# Shaping a nanobody against a Bacillus methyltransferase

The surface this nanobody covers on its target, a Bacillus methyltransferase (possibly a single domain of it), has three parts: a face of β-strands, a loop with polar and charged side chains, and a helix near the C-terminus that mixes hydrophobic residues with charged ones.

Target sequence: MNKKSVNVKIGDSVQFRYRHDSSVTLIGSVVNVLTNTIIVDVSDSSNKIPGLENRQLVKLGQFKKICKQDLFLAQ

Starting nanobody: QLQLVESGGGLVQAGGSMRLSCAASSTGIIFAWGWHRQAPGKQRELVASIIHKLTIYDDSVKGRFTISRDNTKNTVYLQMNSLKVEDTAVYYCAASPDLDIKFSYWGQGTQVTVSS

Residues are numbered sequentially along each chain, not by an antibody scheme. The binder's first complementarity-determining region (CDR1) meets the loop and strands, while CDR2 and CDR3 each reach both strands and helix. A few framework residues also contact the loop.

Every structure here, and every gain, loss or neutral effect, is computed rather than measured. Each design is made from and compared with the reference, the best design so far, which is initially the starting nanobody.

## 1. G28→T

Binder G28, in CDR1, only grazes target K48. With threonine in its place, predicted binding is essentially unchanged. The added side chain finds no lasting partner on the target, which probably explains the lack of effect. The substitution is not kept.

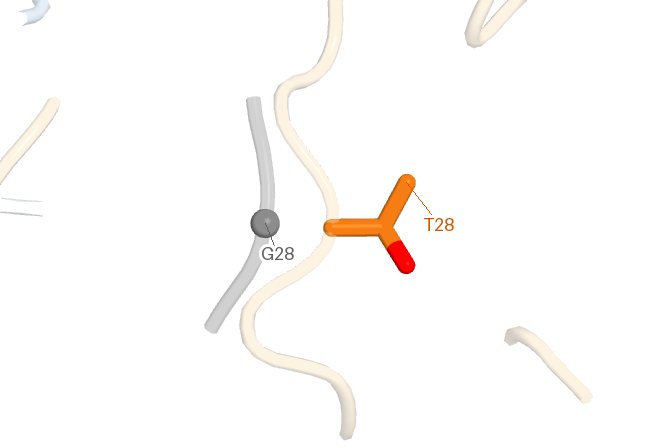
G28→T, with the old side chain in gray and the new in orange; target residues, blue in the close-ups, are too distant to appear here. Only one of the repeated predictions is pictured each time, with dashes for its possible hydrogen bonds; a bond that most other predictions lack is treated as absent in the text.

## 2. I50→L

Binder I50, in CDR2, lies at the fringe of target L71. Exchanging it for leucine is predicted to be harmless, without offering a gain. Leucine is just as marginal a contact, and binder I56 loses its packing against target K68. Similar size and hydrophobicity may make the two isomers interchangeable here. The reference keeps I50.

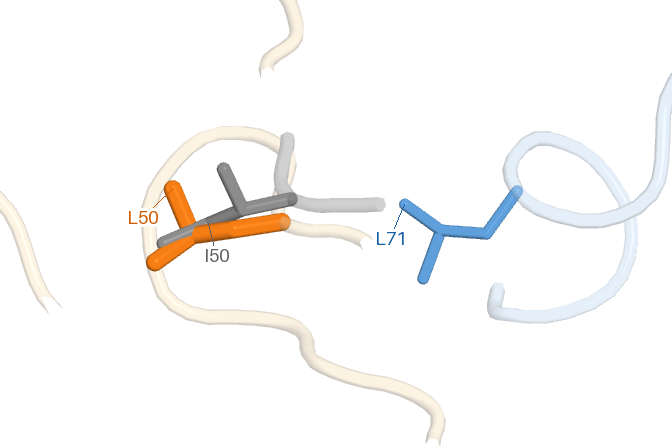
I50→L beside target L71.

## 3. I56→V

In CDR2, binder I56 rests against K68, L71 and F72 of the target helix. Valine shortens it by one carbon, and the modelled interaction is about as strong as before. V56 reaches the same residues, so that carbon appears dispensable. The reference stands.

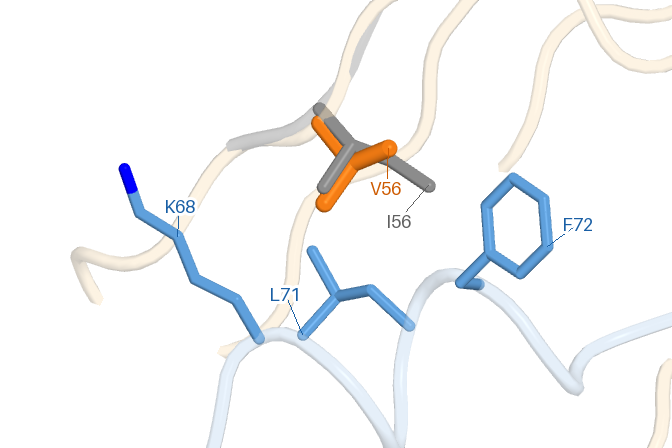
I56→V with target K68, L71 and F72.

## 4. T55→V

Binder T55, also in CDR2, brushes target K68 and L71. Valine preserves its branched shape but trades the hydroxyl for a methyl group. This is expected to leave affinity much as it is. The contacts remain faint, suggesting that neither group contributes much, and T55 stays.

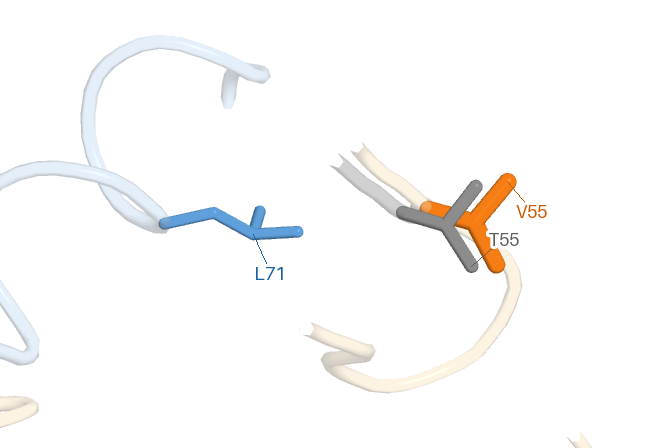
T55→V next to target L71.

## 5. I51→V

The CDR2 residue I51 makes hydrophobic contact with target I66 and L71. Trimming it to valine leaves predicted binding about the same. Both partners are still within reach, so the smaller side chain apparently does the same job. The reference does not change.

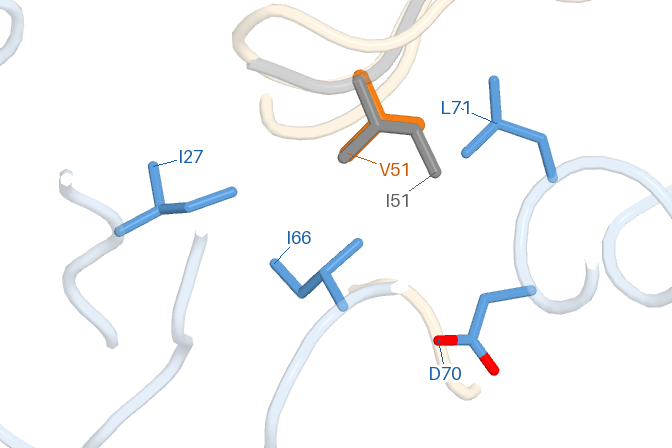
I51→V among target I27, I66, D70 and L71.

## 6. K53→P and I101→T

This design places proline at K53 in CDR2, which has only glancing contact with target S13 and S29, and threonine at I101 in CDR3, which leans on target D70. Together the substitutions are predicted to be harmful, and both are dropped.

The design cannot be placed reliably on the target, so its contacts are unknown. Proline may distort the CDR2 backbone, or threonine may give up useful nonpolar surface, but the two effects cannot be separated.

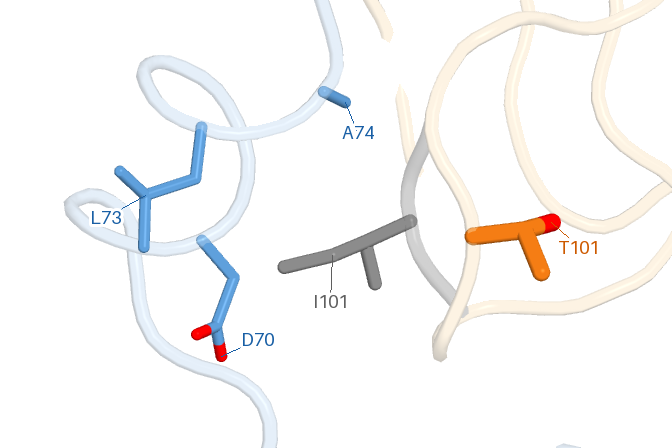
I101→T near target D70, L73 and A74, with the variant superimposed on the reference pose.

## 7. I56→A

Alanine removes most of the binder side chain that lies against target K68, L71 and F72. Predicted affinity stays near that of the reference. A56 still touches L71 and F72 but loses K68, while binder S49 gains a hydrogen bond to the backbone of target L71. That bond may offset the loss, or bulk at position 56 may simply matter little. I56 is retained.

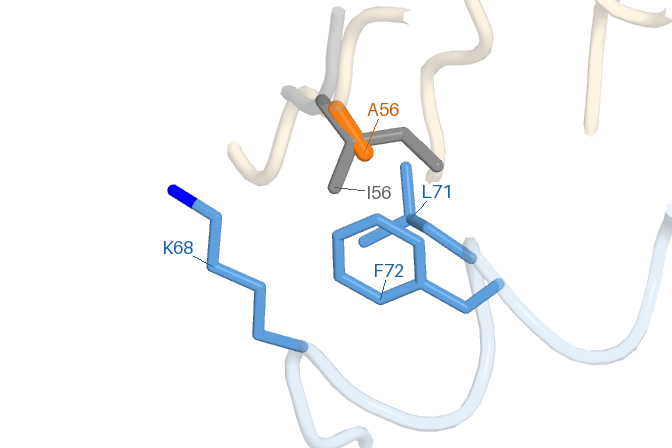
I56→A with target K68, L71 and F72.

## 8. I50→V

Binder I50, in slight contact with target L71, is shortened to valine. The modelled interaction gets neither appreciably stronger nor weaker. Valine makes the same slight contact and presumably preserves the local structure, since it too is β-branched and hydrophobic. It is not carried forward.

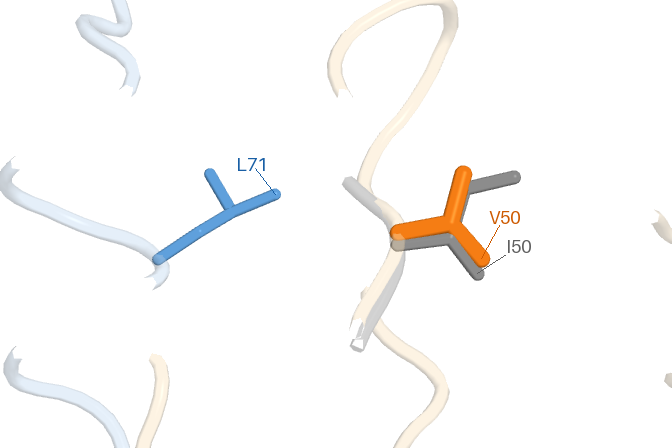
I50→V beside target L71.

## 9. I51→A

Binder I51, which sits against target I66 and L71, is cut back to a methyl group. The substitution is predicted to be harmless. A51 keeps L71 and loses I66. Elsewhere, binder S49 settles against target L71 and the backbone of binder L99 forms a hydrogen bond to target Q15, possibly in compensation. With no net gain, the reference keeps I51.

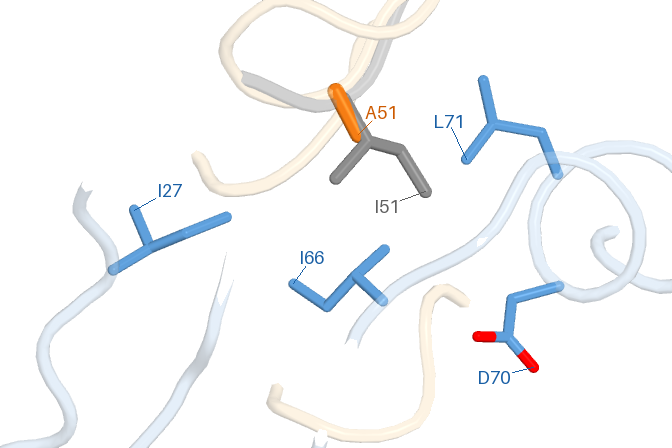
I51→A among target I27, I66, D70 and L71.

## 10. H52→Y and T55→W

Binder H52, in CDR2, lies across target S13, I27, G28 and S29 on the strands and forms hydrogen bonds to S13 and D44. It becomes tyrosine, while binder T55, at the edge of target K68 and L71, becomes tryptophan. Predicted binding is sharply reduced, and neither substitution is kept.

No dependable model of this complex emerges. Tyrosine may be too long to reproduce histidine's hydrogen bonds, and tryptophan may crowd the helix; either or both could be responsible.

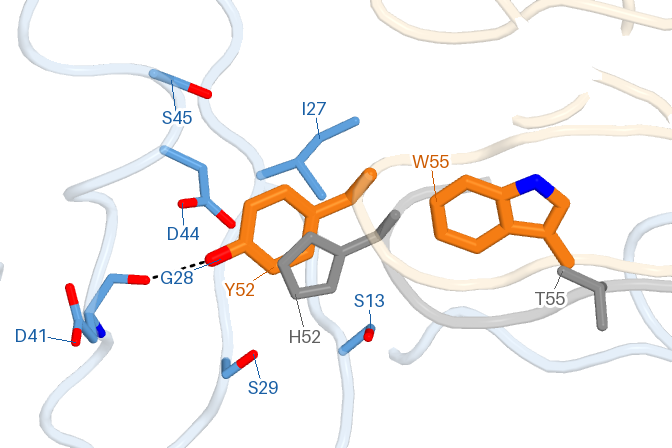
H52→Y and T55→W, shown with target S13, I27, G28, S29, D41, D44 and S45.

## 11. L99→Y

In CDR3, binder L99 contacts Q15 and T25 on the target strands. Tyrosine here is expected to have little effect on affinity. It keeps both contacts, extends to target K64 and forms a hydrogen bond to Q15 through its backbone. These additions may be too exposed to water to count for much. L99 remains.

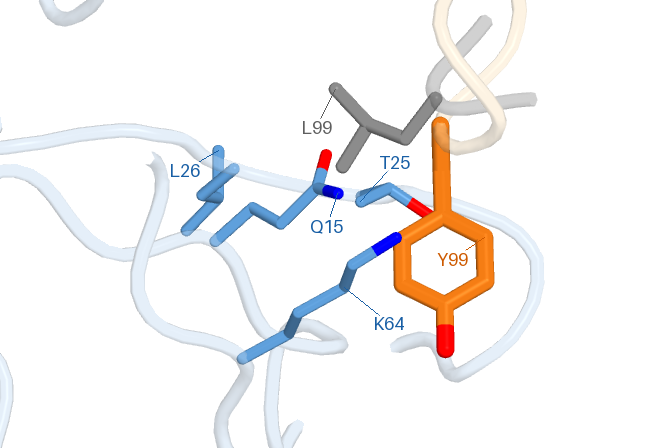
L99→Y with target Q15, T25, L26 and K64.

## 12. I29→T and I51→W

Binder I29, in CDR1, nestles against S45, K48 and I49 of the target loop, and binder I51 against target I66 and L71. With threonine at the first and tryptophan at the second, the modelled interaction gets weaker, so the pair is set aside.

The binding geometry is too uncertain to assign contacts. Position 51 tolerates smaller residues but may lack room for an indole ring. Equally, a polar residue at 29 may loosen the packing against the loop.

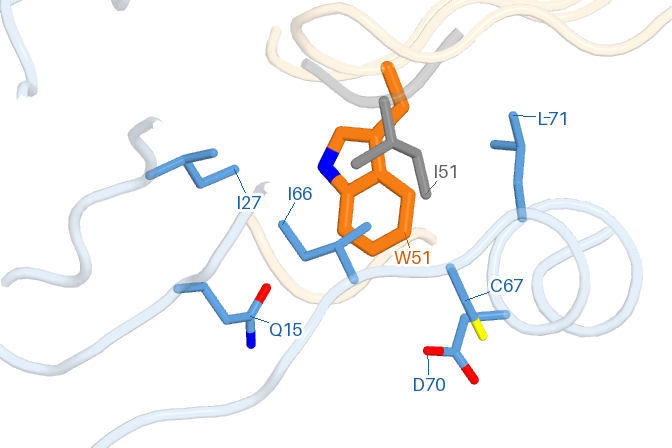
I51→W surrounded by target Q15, I27, I66, C67, D70 and L71.

## 13. T55→D and I101→L

Aspartate replaces binder T55, which skims target K68 and L71, and leucine replaces binder I101, which rests on target D70. The combination is expected to enhance affinity, and it becomes the reference.

D55 forms a salt bridge with target K68 and a backbone hydrogen bond to the same residue. L101 keeps D70 and adds target A74, while binder F31 loses contact with target L26. Charge pairing offers something that threonine and valine at 55 cannot, and leucine may fit the helix better, but the gain can only be assigned to the pair.

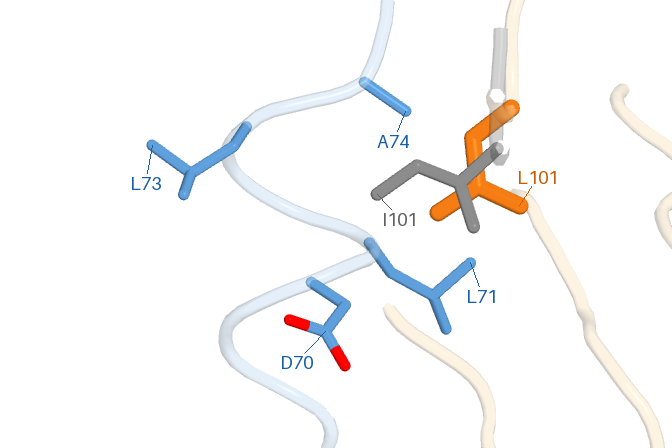
I101→L against target D70, L71, L73 and A74.

## 14. S49→W

Binder S49, at the start of CDR2, hardly reaches target L71. Enlarging it to tryptophan is expected to reduce affinity. The ring does lie against target L71 and A74, but binder L101 shifts from target D70 to L71. The bulky side chain may disturb its neighbours at a cost greater than the value of its contacts. The reference keeps S49.

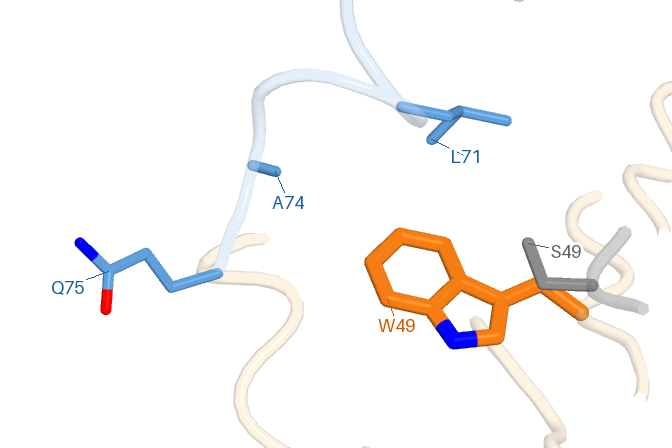
S49→W facing target L71, A74 and Q75.

## 15. F31→Y

In the reference, F31 of CDR1 covers T25 and I27 on a target strand. Tyrosine adds a hydroxyl to the ring, and predicted binding is improved. Y31 preserves both contacts and forms a hydrogen bond to the backbone of T25. The likely advantage is a polar interaction gained with no sacrifice of aromatic packing. Y31 joins D55 and L101 in the reference.

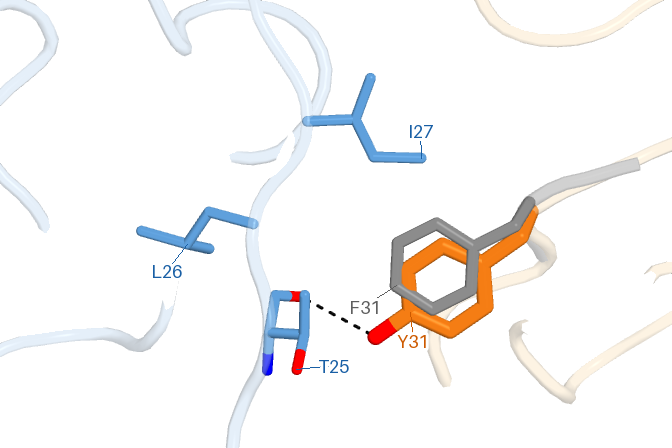
F31→Y over target T25, L26 and I27.

## 16. S49→K

Binder S49, still only brushing target L71, is changed to lysine. The modelled interaction gets stronger, and K49 is carried forward.

Lysine lies along L71 and forms a hydrogen bond to its backbone. In addition, binder L54 gains contact with L71, and binder N71 forms a hydrogen bond to the backbone of target D44. A slender, flexible chain with a donor at its tip probably reaches the helix without the crowding suspected for tryptophan.

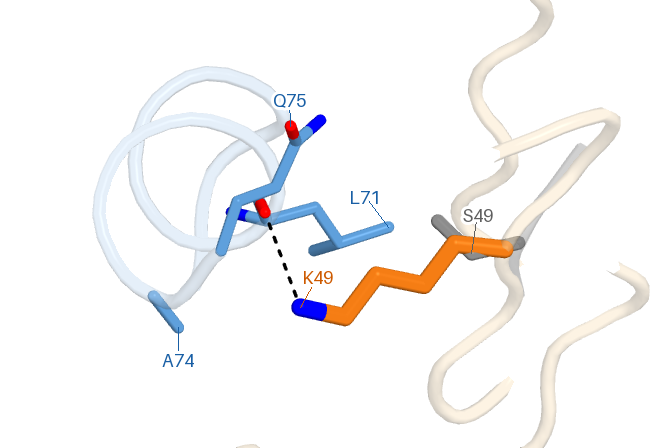
S49→K facing target L71, A74 and Q75.

## 17. K49→Q and D55→I

This design removes two binder charges. Glutamine replaces K49, which contacts target L71 and bonds to its backbone, and isoleucine replaces D55, the partner of target K68. The pair is predicted to be very harmful and is discarded.

Q49 keeps lysine's contacts, whereas I55 loses both the salt bridge and the hydrogen bond to K68. The effects also spread. Binder R69 loses its salt bridge to target D44, binder L46 leaves target Q75, binder Y31 trades packing on target T25 for L26 and a hydrogen bond to S45, and binder I29 gains target I49. The lost salt bridges are a plausible cause, although a contribution from Q49 cannot be excluded.

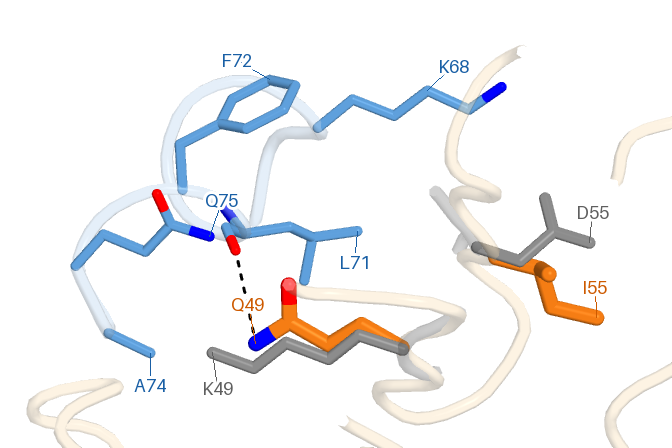
K49→Q and D55→I along target K68, L71, F72, A74 and Q75.

## 18. I50→Y

Tyrosine replaces binder I50, whose contact with target L71 is minimal. This is expected to reduce affinity greatly, and I50 stays.

Y50 has no stable contact with the target. Binder N71 loses its backbone hydrogen bond to target K48, while binder I29 gains packing on target I49 and binder H52 a hydrogen bond to target D44. These changes do not explain so large a drop. Since leucine and valine are tolerated in the starting nanobody, the larger ring may upset the structure of CDR2 itself.

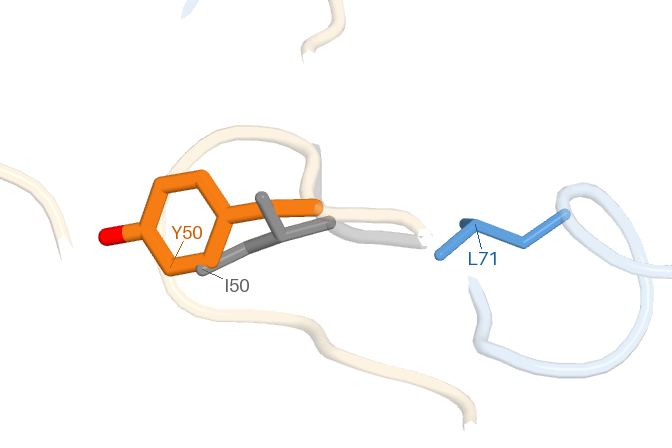
I50→Y beside target L71.

## The best design and what the target favors

Design 16 is the best overall. It carries F31→Y, S49→K, T55→D and I101→L, and its predicted binding is much improved over that of the starting nanobody, with a confidently modelled interface.

Final nanobody: QLQLVESGGGLVQAGGSMRLSCAASSTGIIYAWGWHRQAPGKQRELVAKIIHKLDIYDDSVKGRFTISRDNTKNTVYLQMNSLKVEDTAVYYCAASPDLDLKFSYWGQGTQVTVSS

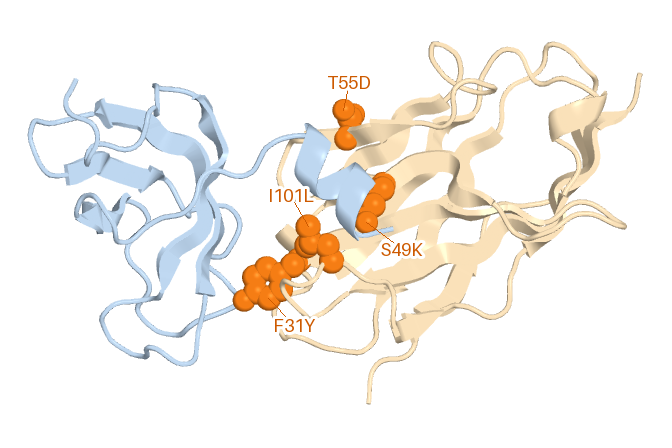
The final complex, with the target in pale blue, the binder in pale orange and the substituted side chains as orange spheres.

On the target strands, the predictions favor rings that both pack and form hydrogen bonds: binder Y31 covers target T25 and I27 and bonds to the T25 backbone, while binder H52 spans target I27 to S29 and bonds to S13. The target loop is held by binder I29 and by polar framework residues, with R69 pairing with target D44 and N71, T72 and N74 supplying hydrogen bonds.

Along the helix, they favor a hydrophobic patch with polar anchors. Binder I51, L54 and I56 gather around target L71, and either 51 or 56 can shrink to alanine in the starting nanobody at little predicted cost. A long, flexible donor at binder position 49 reaches the L71 backbone, and an acidic residue at 55 pairs with target K68. L101 arrives together with D55 but has no clear contact in the final model, so its own value is uncertain.

The predictions disfavor large aromatic residues at binder positions 49 and 50. Paired substitutions also suggest caution with aromatic bulk at 51, 52 and 55, proline at 53, threonine at 29 or 101, and removing the charges at 49 and 55 together.